# Nanobody edits against a putative restriction endonuclease domain

The surface this nanobody covers is a mixed one, built from helices, strands and loops, with greasy patches lying close to positively charged side chains. It belongs to the target, a putative restriction endonuclease domain-containing protein from Streptomycetaceae; the sequence shown may be one domain of it.

Target sequence: MLVVEIVSKSNPETDYQNKVRDYAAMGIPLYLLVDPREGTGIVYSQPGYASREKFVFGDTVLVGPWSIDTSGLLTYA

Starting nanobody sequence: EVQLVESGGGLVQAGESLRLSCAASGSTYHLVERGWYRQPPGKQREGVAAIMVNGVTTYAESVKGRFAISKANAKNTVYLQMNSLRPEDTAVYYCKVEDLRNDYWGQGTQVTVSS

Structure prediction before any mutation:
């Protein structure tokens, strides 16, 4: 199971703080956070989100069994 | 922009304890990890301890069971409790925080453990 959150300009704190804590506590195995404001993101994995991998748009990112090409993603700018 | 202020270093004898503090200022909601690194004399800088947003901690094998990282969210401060200090723990200790694109480093605080 994978949850994806895309950071908006209006309320970024919840994606970075609350949802990381809450999704880990719910036992969601994968959390992909995408921040189009500067074209960055992070993948949280493993129980308790003990593993994390930062990326920039343009990277190929491994998310569980998927390989995601982020080169087509757009920034808000 | 994030600014870091470290404190708590000094000279102690083997077996004693110290607590380091690292206070962050500026916009910090986007930080994904905070931690401590150290650089022993004549050696490369090495990781010591880290704490994630959700409270998960990691430690270097050489400090497990002796050091404890923690944070006080209300004070925007991360701590390193160093117990049972050894001469080999002598180093400049650096606070590091990171967001998705950048690392931010403190100026370093000297810890010297005499035998």
């Amino acid at each position: 199971m994978l949850v994806v959150e895309i950071v908006s300009k209006s309320n970024p704190e919840t994606d970075y703080q609350n949802k990381v804590r809450d999704y880990a506590a719910m036992g969601i195995p994968l959390y992909l956070l995408v921040d189009p404001r500067e074209g960055t993101g992070i993948v949280y994995s493993q129980p308790g989100y003990a593993s994390r991998e930062k990326f920039v748009f343009g990277d190929t990112v491994l998310v569980g069994p998927w390989s995601i090409d982020t080169s087509g993603l757009l920034t808000y700018a | 922009e994030v600014q870091l202020v470290e404190s708590g270093g000094g000279l102690v004898q083997a077996g004693e304890s110290l607590r380091l503090s690292c206070a962050a200022s500026g916009s910090t909601y986007h930080l994904v990890e905070r931690g401590w690194y150290r650089q022993p004399p004549g050696k490369q800088r090495e990781g010591v301890a880290a704490i994630m947003v959700n409270g998960v901690t990691t430690y270097a094998e050489s400090v497990k069971g002796r050091f404890a990282i923690s944070k006080a969210n209300a004070k925007n401060t991360v701590y390193l409790q160093m117990n049972s200090l050894r001469p080999e723990d002598t180093a400049v200790y650096y606070c590091k925080v990171e967001d998705l694109r950048n690392d931010y480093w403190g100026q370093g605080t000297q810890v010297t453990v005499s035998s």

Nobody has made or tested any binder described here: the structures and the binding effects alike are computed predictions. Residues are numbered sequentially along each chain shown, not by an antibody scheme.

On the target, Pro12, Glu13, Tyr16, Gln17, Val20 and Arg21 form the helical part of the site. Thr40, Gly41, Ile42, Tyr44, Ala50, Arg52 and Lys54 lie on strands, with Arg37, Glu38 and Gly48 in loops. In the starting model, the binder's first loop (CDR1) meets the helix and Arg52, CDR2 reaches from Val20 to Tyr44 and Ala50, and CDR3 lies along Thr40 to Ile42 and Lys54. This design is the first running best.

Trial 1. What happens with Tyr29→Gln/Glu33→Asp in CDR1 and Val53→Leu in CDR2?
Prediction: the combined effect is negative, and the running best stays as it is. Binder Tyr29 lies against target Pro12, Glu13 and Tyr16 and hydrogen-bonds to Gln17 and Arg37; Glu33 pairs with Arg52, and Val53 touches Gln17 and Val20. The variant has no reliable modelled placement, so its new contacts cannot be read. Losing the aromatic ring at 29 may contribute, though the three edits cannot be separated.

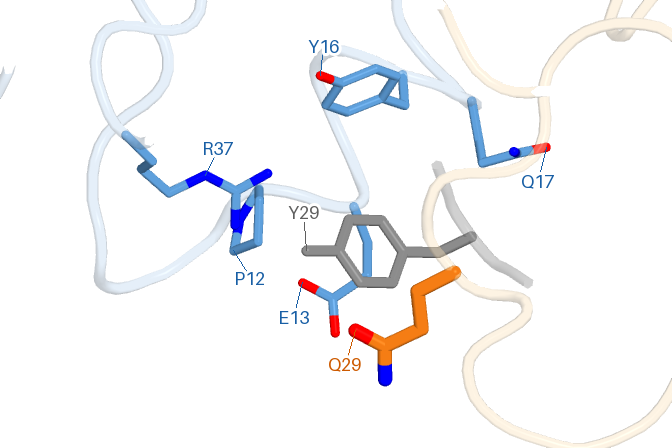
Close-up of Tyr29→Gln laid onto the earlier design's pose, with the old side chain gray, the new one orange, and target Pro12, Glu13, Tyr16, Gln17 and Arg37 blue. Here and below, any dashes link polar atoms that lie close in one sampled model; the description keeps to bonds found in a majority of the models.

Trial 2. Does Tyr29→Phe/Glu33→Asp in CDR1 with Arg101→His in CDR3 help?
Prediction: this variant is less likely to bind, by the model, and none of its edits is kept. Before the change, Glu33 forms a salt bridge with target Arg52, while Arg101 hydrogen-bonds to the backbone of Glu38 and rests on Thr40. Asp33 keeps the negative charge on a shorter side chain, which may reach Arg52 less well. The model is unsure where the variant sits, so this remains a guess about one edit of three.

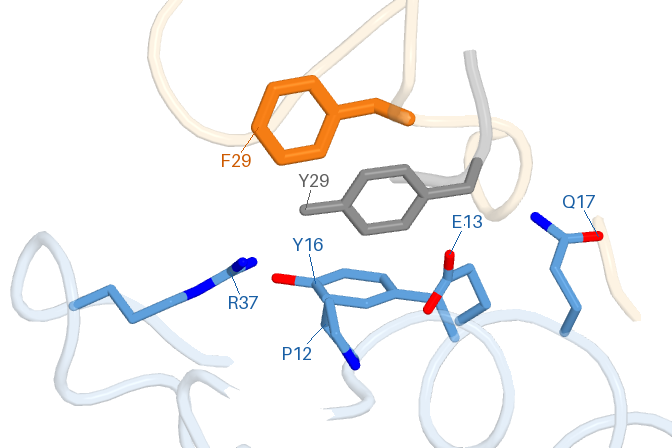
Close-up of Tyr29→Phe laid onto the earlier design's pose, with target Pro12, Glu13, Tyr16, Gln17 and Arg37.

Trial 3. What do Tyr29→Phe/His30→Ser in CDR1 and Val53→Phe in CDR2 do together?
Prediction: they are expected to diminish binding, so the running best is unchanged. Tyr29 has its contacts along the target helix and its hydrogen bond to Arg37, His30 covers Tyr16, and Val53 sits by Gln17 and Val20. Phe29 keeps a ring but has no hydroxyl, so a weaker link to Arg37 is one possible cause. No dependable pose shows what replaces the old contacts.

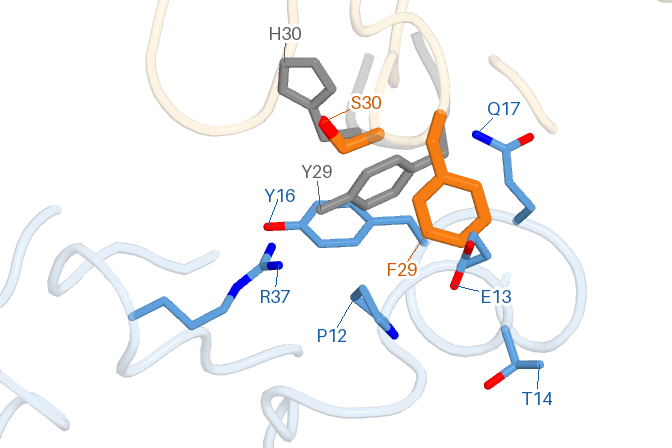
Close-up of Tyr29→Phe/His30→Ser laid onto the earlier design's pose, with target Pro12, Glu13, Thr14, Tyr16, Gln17 and Arg37.

Trial 4. How does CDR3 respond to Asp99→Glu/Leu100→Ile/Asp103→Val?
Prediction: the triple edit makes a poorer predicted binder and is dropped. In the running best, the backbone of Asp99 hydrogen-bonds to target Lys54, Leu100 lies over Tyr16, Thr40, Gly41, Ile42 and Lys54, and Asp103 forms a salt bridge with Lys54. All three positions change at once and the new placement is uncertain, so the contacts do not single out a cause.

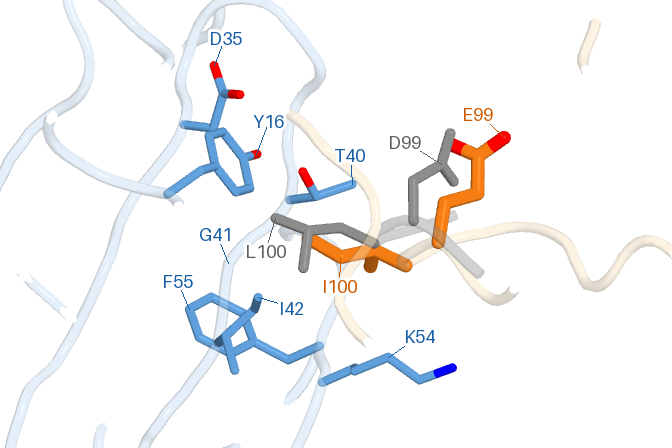
Close-up of Asp99→Glu/Leu100→Ile, with target Tyr16, Asp35, Thr40, Gly41, Ile42, Lys54 and Phe55.

Trial 5. Can the binder take Tyr29→Thr/Val32→Thr in CDR1 and Asn54→Arg in CDR2?
Prediction: the combination is deleterious, and the running best carries on without it. Val32 packs against target Tyr16 and Ile42; Asn54 lies by Val20 and Arg21 and hydrogen-bonds to the backbone of Gly48. Thr32 puts a polar group where a greasy one met Ile42, which may be part of the cost. Tyr29 is lost too, and the variant's own contacts are not resolved.

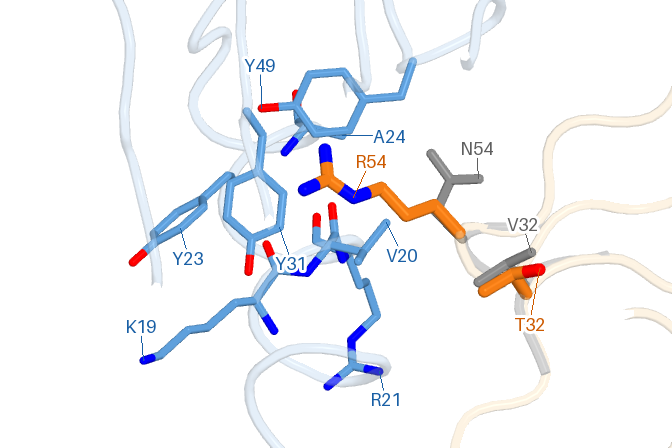
Close-up of Val32→Thr/Asn54→Arg laid onto the earlier design's pose, with target Lys19, Val20, Arg21, Tyr23, Ala24, Tyr31 and Tyr49.

Trial 6. What if only Val32→Ile changes, in CDR1?
Prediction: the edit is neutral, about level with the running best, which is retained. Val32 touches target Tyr16 and Ile42; Ile32 keeps Ile42, gives up Tyr16 and gains Lys54. Elsewhere Tyr29 adds packing on Arg37, while Glu33 loses its packing on Arg52. Both side chains are greasy and similar in size, which probably explains the small difference.

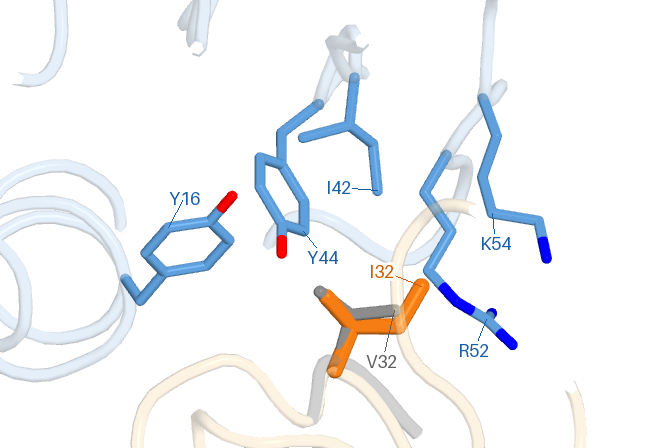
Close-up of Val32→Ile, with target Tyr16, Ile42, Tyr44, Arg52 and Lys54.

Trial 7. Is Glu33→Tyr, alone in CDR1, tolerated?
Prediction: the effect is negative, and Glu33 stays in the running best. Glu33 packs against target Arg52 and forms a salt bridge with it. Tyr33 has no negative charge to offer, so in this setting the lost charge pairing may outweigh what the ring brings. The model does not place the variant firmly enough to show whether the ring meets Arg52.

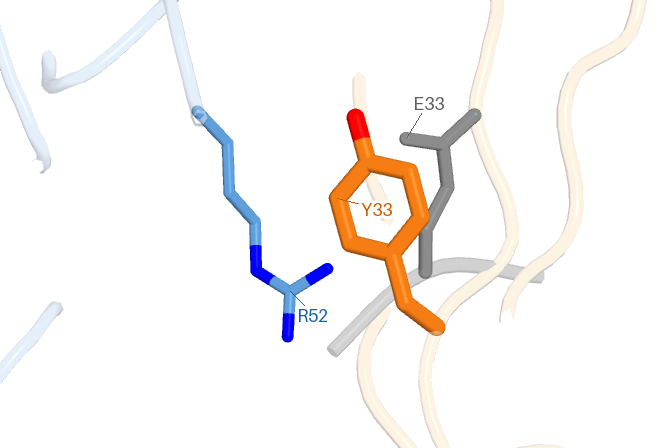
Close-up of Glu33→Tyr, with target Arg52.

Trial 8. What follows from His30→Leu in CDR1, Asn54→Arg in CDR2 and Arg101→Met in CDR3?
Prediction: the variant is less likely to bind, by the model, and is set aside. His30 covers target Tyr16, Asn54 lies by Arg21 and bonds to the Gly48 backbone, and Arg101 bonds to the Glu38 backbone. Arg54 would bring a positive charge near the target's own Arg21, a plausible source of repulsion. With three edits and an unsettled pose, that share cannot be measured.

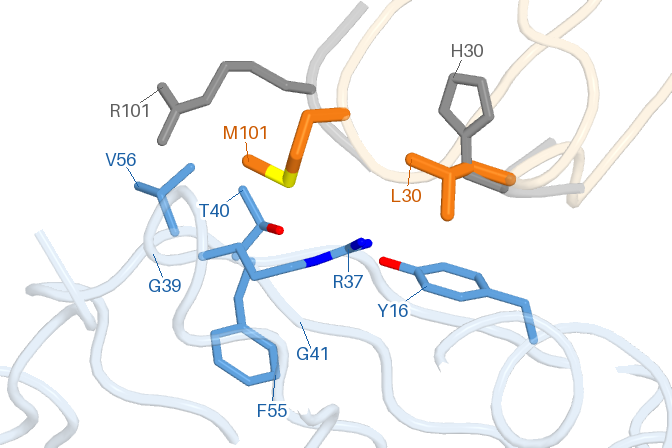
Close-up of His30→Leu/Arg101→Met laid onto the earlier design's pose, with target Tyr16, Arg37, Gly39, Thr40, Gly41, Phe55 and Val56.

Trial 9. Does Val56→Asn in CDR2 suit the site?
Prediction: this single edit is expected to weaken binding, so Val56 is kept. Val56 packs on target Ala50, a small greasy contact. Asn56 is polar and probably a poorer partner for that alanine, although the variant's modelled position is too doubtful to confirm it.

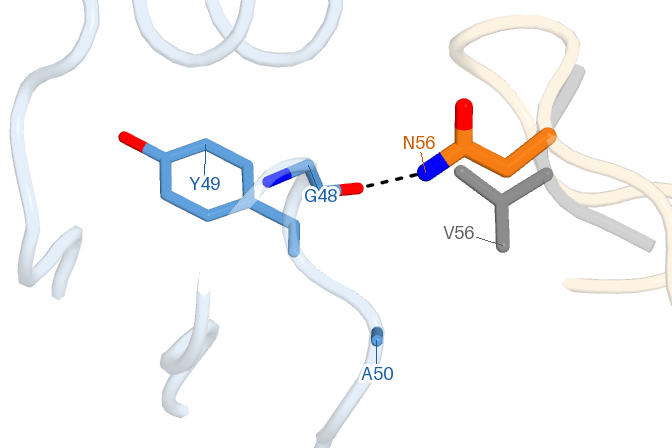
Close-up of Val56→Asn, with target Gly48, Tyr49 and Ala50.

Trial 10. How do Thr28→Ser/Tyr29→Asn in CDR1 and Asn54→Arg in CDR2 fare?
Prediction: together they give a poorer predicted binder, and the running best does not change. Thr28 only grazes target Gln17, whereas Tyr29 engages Pro12, Glu13, Tyr16, Gln17 and Arg37, and Asn54 engages Val20, Arg21 and Gly48. Asn29 lacks the aromatic ring that covers the helix, which may matter. The edits are not isolated, and no clear new contacts emerge.

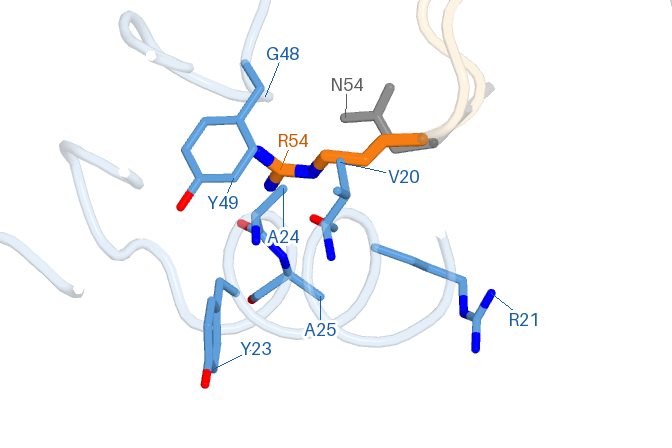
Close-up of Asn54→Arg laid onto the earlier design's pose, with target Val20, Arg21, Tyr23, Ala24, Ala25, Gly48 and Tyr49.

Trial 11. What is the result of Tyr29→Glu in CDR1, Val56→Phe in CDR2 and Leu100→His in CDR3?
Prediction: the trio is deleterious and is not carried forward. It alters the Tyr29 contacts on the helix, the Val56 contact with target Ala50, and Leu100's broad packing from Tyr16 to Lys54. Glu29 would put a negative charge near the target's Glu13, a possible repulsion. The uncertain pose leaves the three effects tangled.

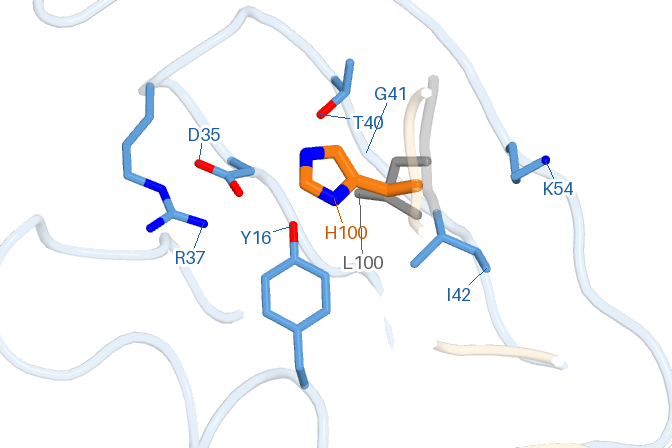
Close-up of Leu100→His laid onto the earlier design's pose, with target Tyr16, Asp35, Arg37, Thr40, Gly41, Ile42 and Lys54.

Trial 12. Do His30→Ser in CDR1 and Met52→Leu/Val53→Tyr in CDR2 improve matters?
Prediction: they are expected to diminish binding, and all three original residues remain. His30 covers target Tyr16, Met52 packs on Tyr44 and Arg52, and Val53 meets Gln17 and Val20. Ser30 is too small to replace the histidine ring over Tyr16, one possible reason among several. The model offers no secure view of the altered interface.

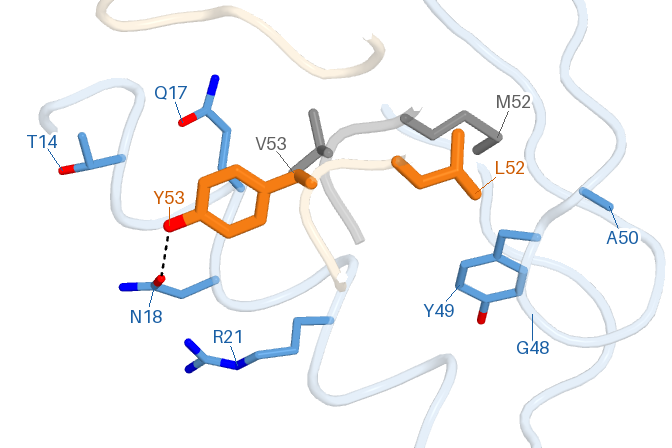
Close-up of Met52→Leu/Val53→Tyr, with target Thr14, Gln17, Asn18, Arg21, Gly48, Tyr49 and Ala50.

Trial 13. What about Leu31→Met, a lone edit in CDR1?
Prediction: the effect is negative, and Leu31 stays. Leu31 makes only a marginal contact with target Gln17, and both side chains are greasy. The contacts therefore do not explain the drop, and the variant's pose is too uncertain to add a clue.

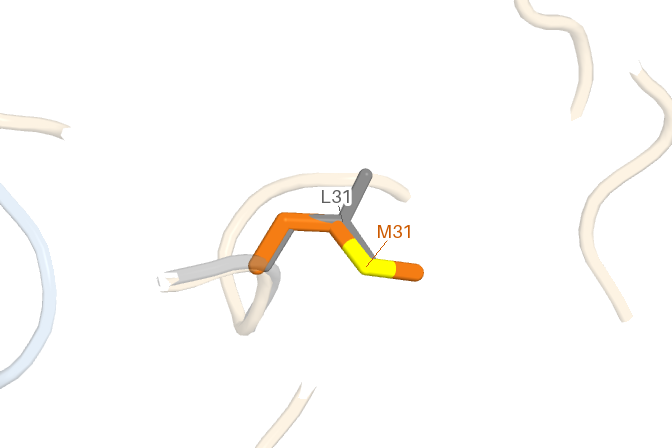
Close-up of Leu31→Met, with no target residue close enough to be drawn.

Trial 14. What does Asn54→Ala do in CDR2?
Prediction: the edit is beneficial, and the design with Ala54 becomes the running best. Asn54 packs on target Val20 and Arg21 and hydrogen-bonds to the Gly48 backbone; Ala54 gives up that bond and lies only lightly against Val20, Arg21, Ala24, Gly48 and Tyr49. Leu31 gains a backbone hydrogen bond to Gln17 and Glu98 gains packing on Lys54, while Glu33 loses packing on Arg52. A small, nonpolar side chain may simply fit this crowded spot more cheaply.

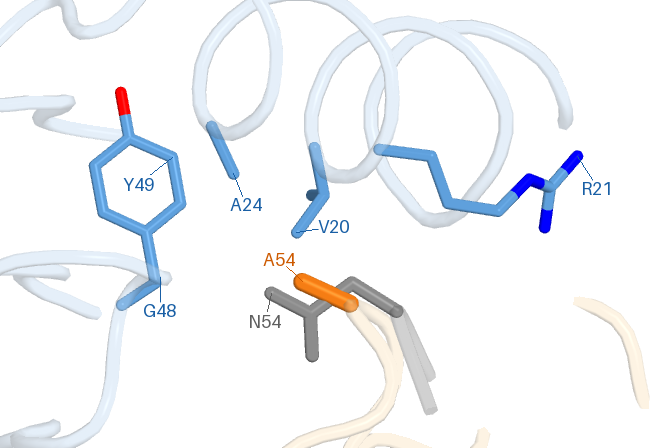
Close-up of Asn54→Ala, with target Val20, Arg21, Ala24, Gly48 and Tyr49.

Trial 15. Starting from Ala54, what do Glu33→Tyr in CDR1 and Leu100→Val/Asp103→Asn in CDR3 do?
Prediction: the trio is predicted to boost binding by a large margin, and all three edits join Ala54 in the running best. Tyr33 exchanges the salt bridge with target Arg52 for packing on it. Val100 keeps Thr40 and Lys54 but drops Tyr16, Gly41 and Ile42; Asn103 just grazes Lys54, where Asp103 had no steady contact. Leu31's bond to Gln17 and Glu98's packing on Lys54 disappear, and binder Lys96 now sits near Arg52, a like charge. Tyrosine's ring can pack well on arginine, but the gain belongs to the set, not to any one edit.

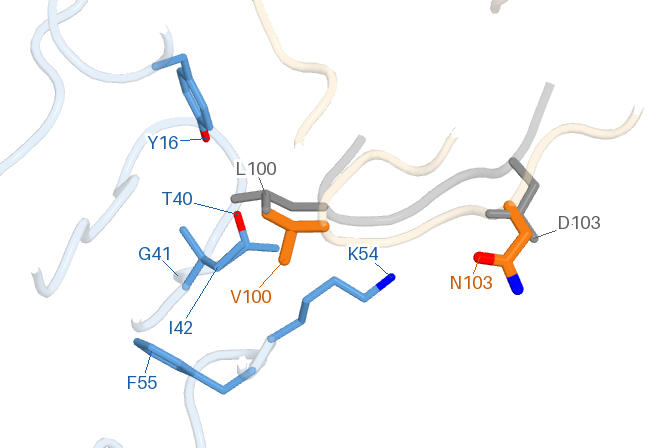
Close-up of Leu100→Val/Asp103→Asn, with target Tyr16, Thr40, Gly41, Ile42, Lys54 and Phe55.

Trial 16. Does the new running best accept Thr28→Asp in CDR1 and Glu98→Asp/Arg101→Tyr in CDR3?
Prediction: it becomes a much poorer predicted binder, and the edits are discarded. Glu98 forms salt bridges with target Arg52 and Lys54, Arg101 bonds to the Glu38 backbone and packs on Thr40, and Thr28 grazes Gln17. Asp98 keeps the charge but is shorter, so it may not serve both partners. The unclear pose prevents assigning the loss.

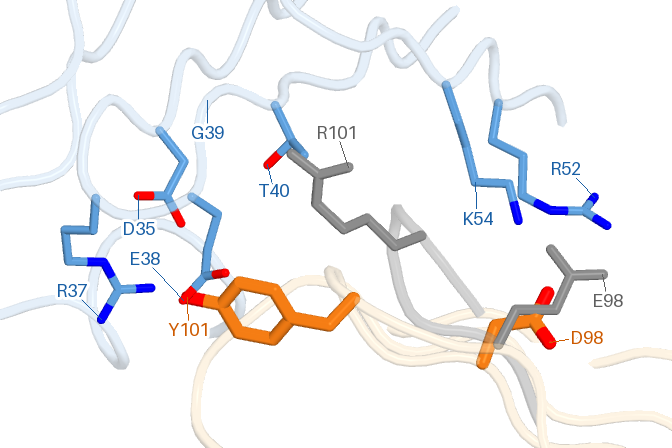
Close-up of Glu98→Asp/Arg101→Tyr laid onto the earlier design's pose, with target Asp35, Arg37, Glu38, Gly39, Thr40, Arg52 and Lys54.

Trial 17. What happens when Val100→Phe enlarges a CDR3 side chain?
Prediction: the edit is strongly deleterious, so Val100 remains. Val100 packs on target Thr40 and Lys54; Phe100 instead spreads over Tyr16, Leu33, Asp35, Thr40, Gly41 and Ile42, while Val32 loses Tyr16. More neighbours do not mean a better prediction here. The bulk of the ring may be hard to accommodate, though the contacts alone do not prove it.

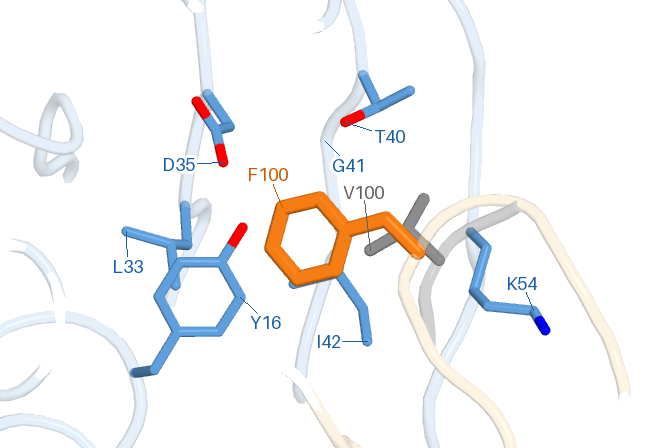
Close-up of Val100→Phe, with target Tyr16, Leu33, Asp35, Thr40, Gly41, Ile42 and Lys54.

Trial 18. Can Asp99→Phe be made in CDR3?
Prediction: the variant is far less likely to bind, by the model, and Asp99 is kept. The backbone hydrogen bond from position 99 to target Lys54 survives. His30 gains Tyr16, Ala54 gains Val20, Asn103 gains a hydrogen bond to Lys54, and Lys96 no longer crowds Arg52. These changes look favorable, so the contacts do not explain the large loss.

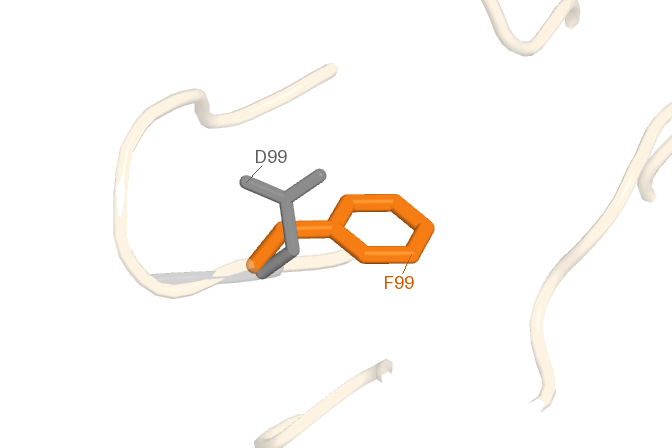
Close-up of Asp99→Phe, with no target residue close enough to be drawn.

Trial 19. How does Met52→Val act in CDR2?
Prediction: the effect is strongly negative, and Met52 stays. Met52 packs on target Tyr44, Ala50 and Arg52; Val52 only brushes Gly48, Tyr49 and Ala50. Val56 also loses Ala50, although Leu31 regains its backbone bond to Gln17 and Lys96 moves clear of Arg52. The shorter side chain probably cannot cover Tyr44 and Arg52 as methionine does.

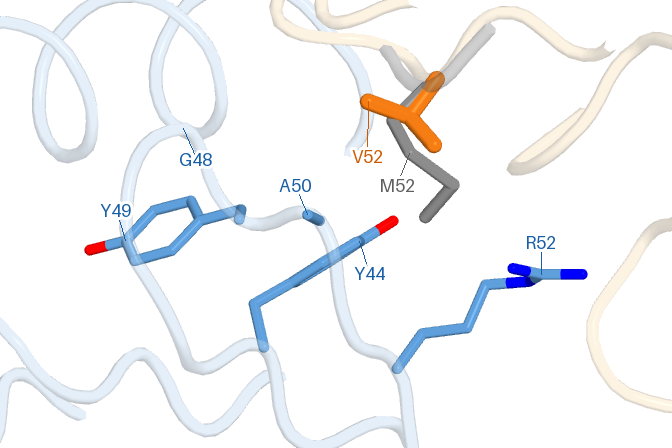
Close-up of Met52→Val, with target Tyr44, Gly48, Tyr49, Ala50 and Arg52.

The overall best is the design from trial 15, carrying Glu33→Tyr, Asn54→Ala, Leu100→Val and Asp103→Asn. It is predicted to bind far better than the start, with moderate confidence in its modelled interface.

Best nanobody sequence: EVQLVESGGGLVQAGESLRLSCAASGSTYHLVYRGWYRQPPGKQREGVAAIMVAGVTTYAESVKGRFAISKANAKNTVYLQMNSLRPEDTAVYYCKVEDVRNNYWGQGTQVTVSS

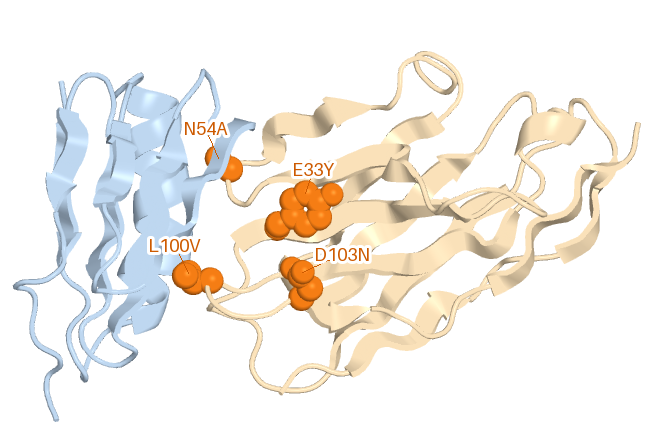
The whole final complex, with the target pale blue, the binder pale orange, and the side chains that differ from the start shown as orange spheres.

## What this target wants from a binder

The predictions favor a tyrosine at binder position 29, lying along target Pro12, Glu13 and Tyr16; every replacement tried there fails, but always alongside other edits. Position 32 wants a greasy side chain, valine or isoleucine, near Ile42. Position 52 wants the long, greasy methionine over Tyr44 and Arg52, and position 56 favors valine over polar asparagine beside Ala50.

At position 54, small alanine is favored; arginine, near the target's Arg21, appears only in losing combinations. Facing Arg52, tyrosine at 33 loses alone in the starting design yet belongs to the winning set, so its value depends on context.

In CDR3, the predictions favor keeping Glu98 for Arg52 and Lys54, and Arg101 for the Glu38 backbone, though their replacements were never tested singly. Position 100 suits a modest greasy side chain such as valine, and phenylalanine is best avoided. Asp99 is also best kept, for reasons the contacts leave open. Asn103 is supported only as part of the winning set. Lys96, close to Arg52, remains a possible weak point.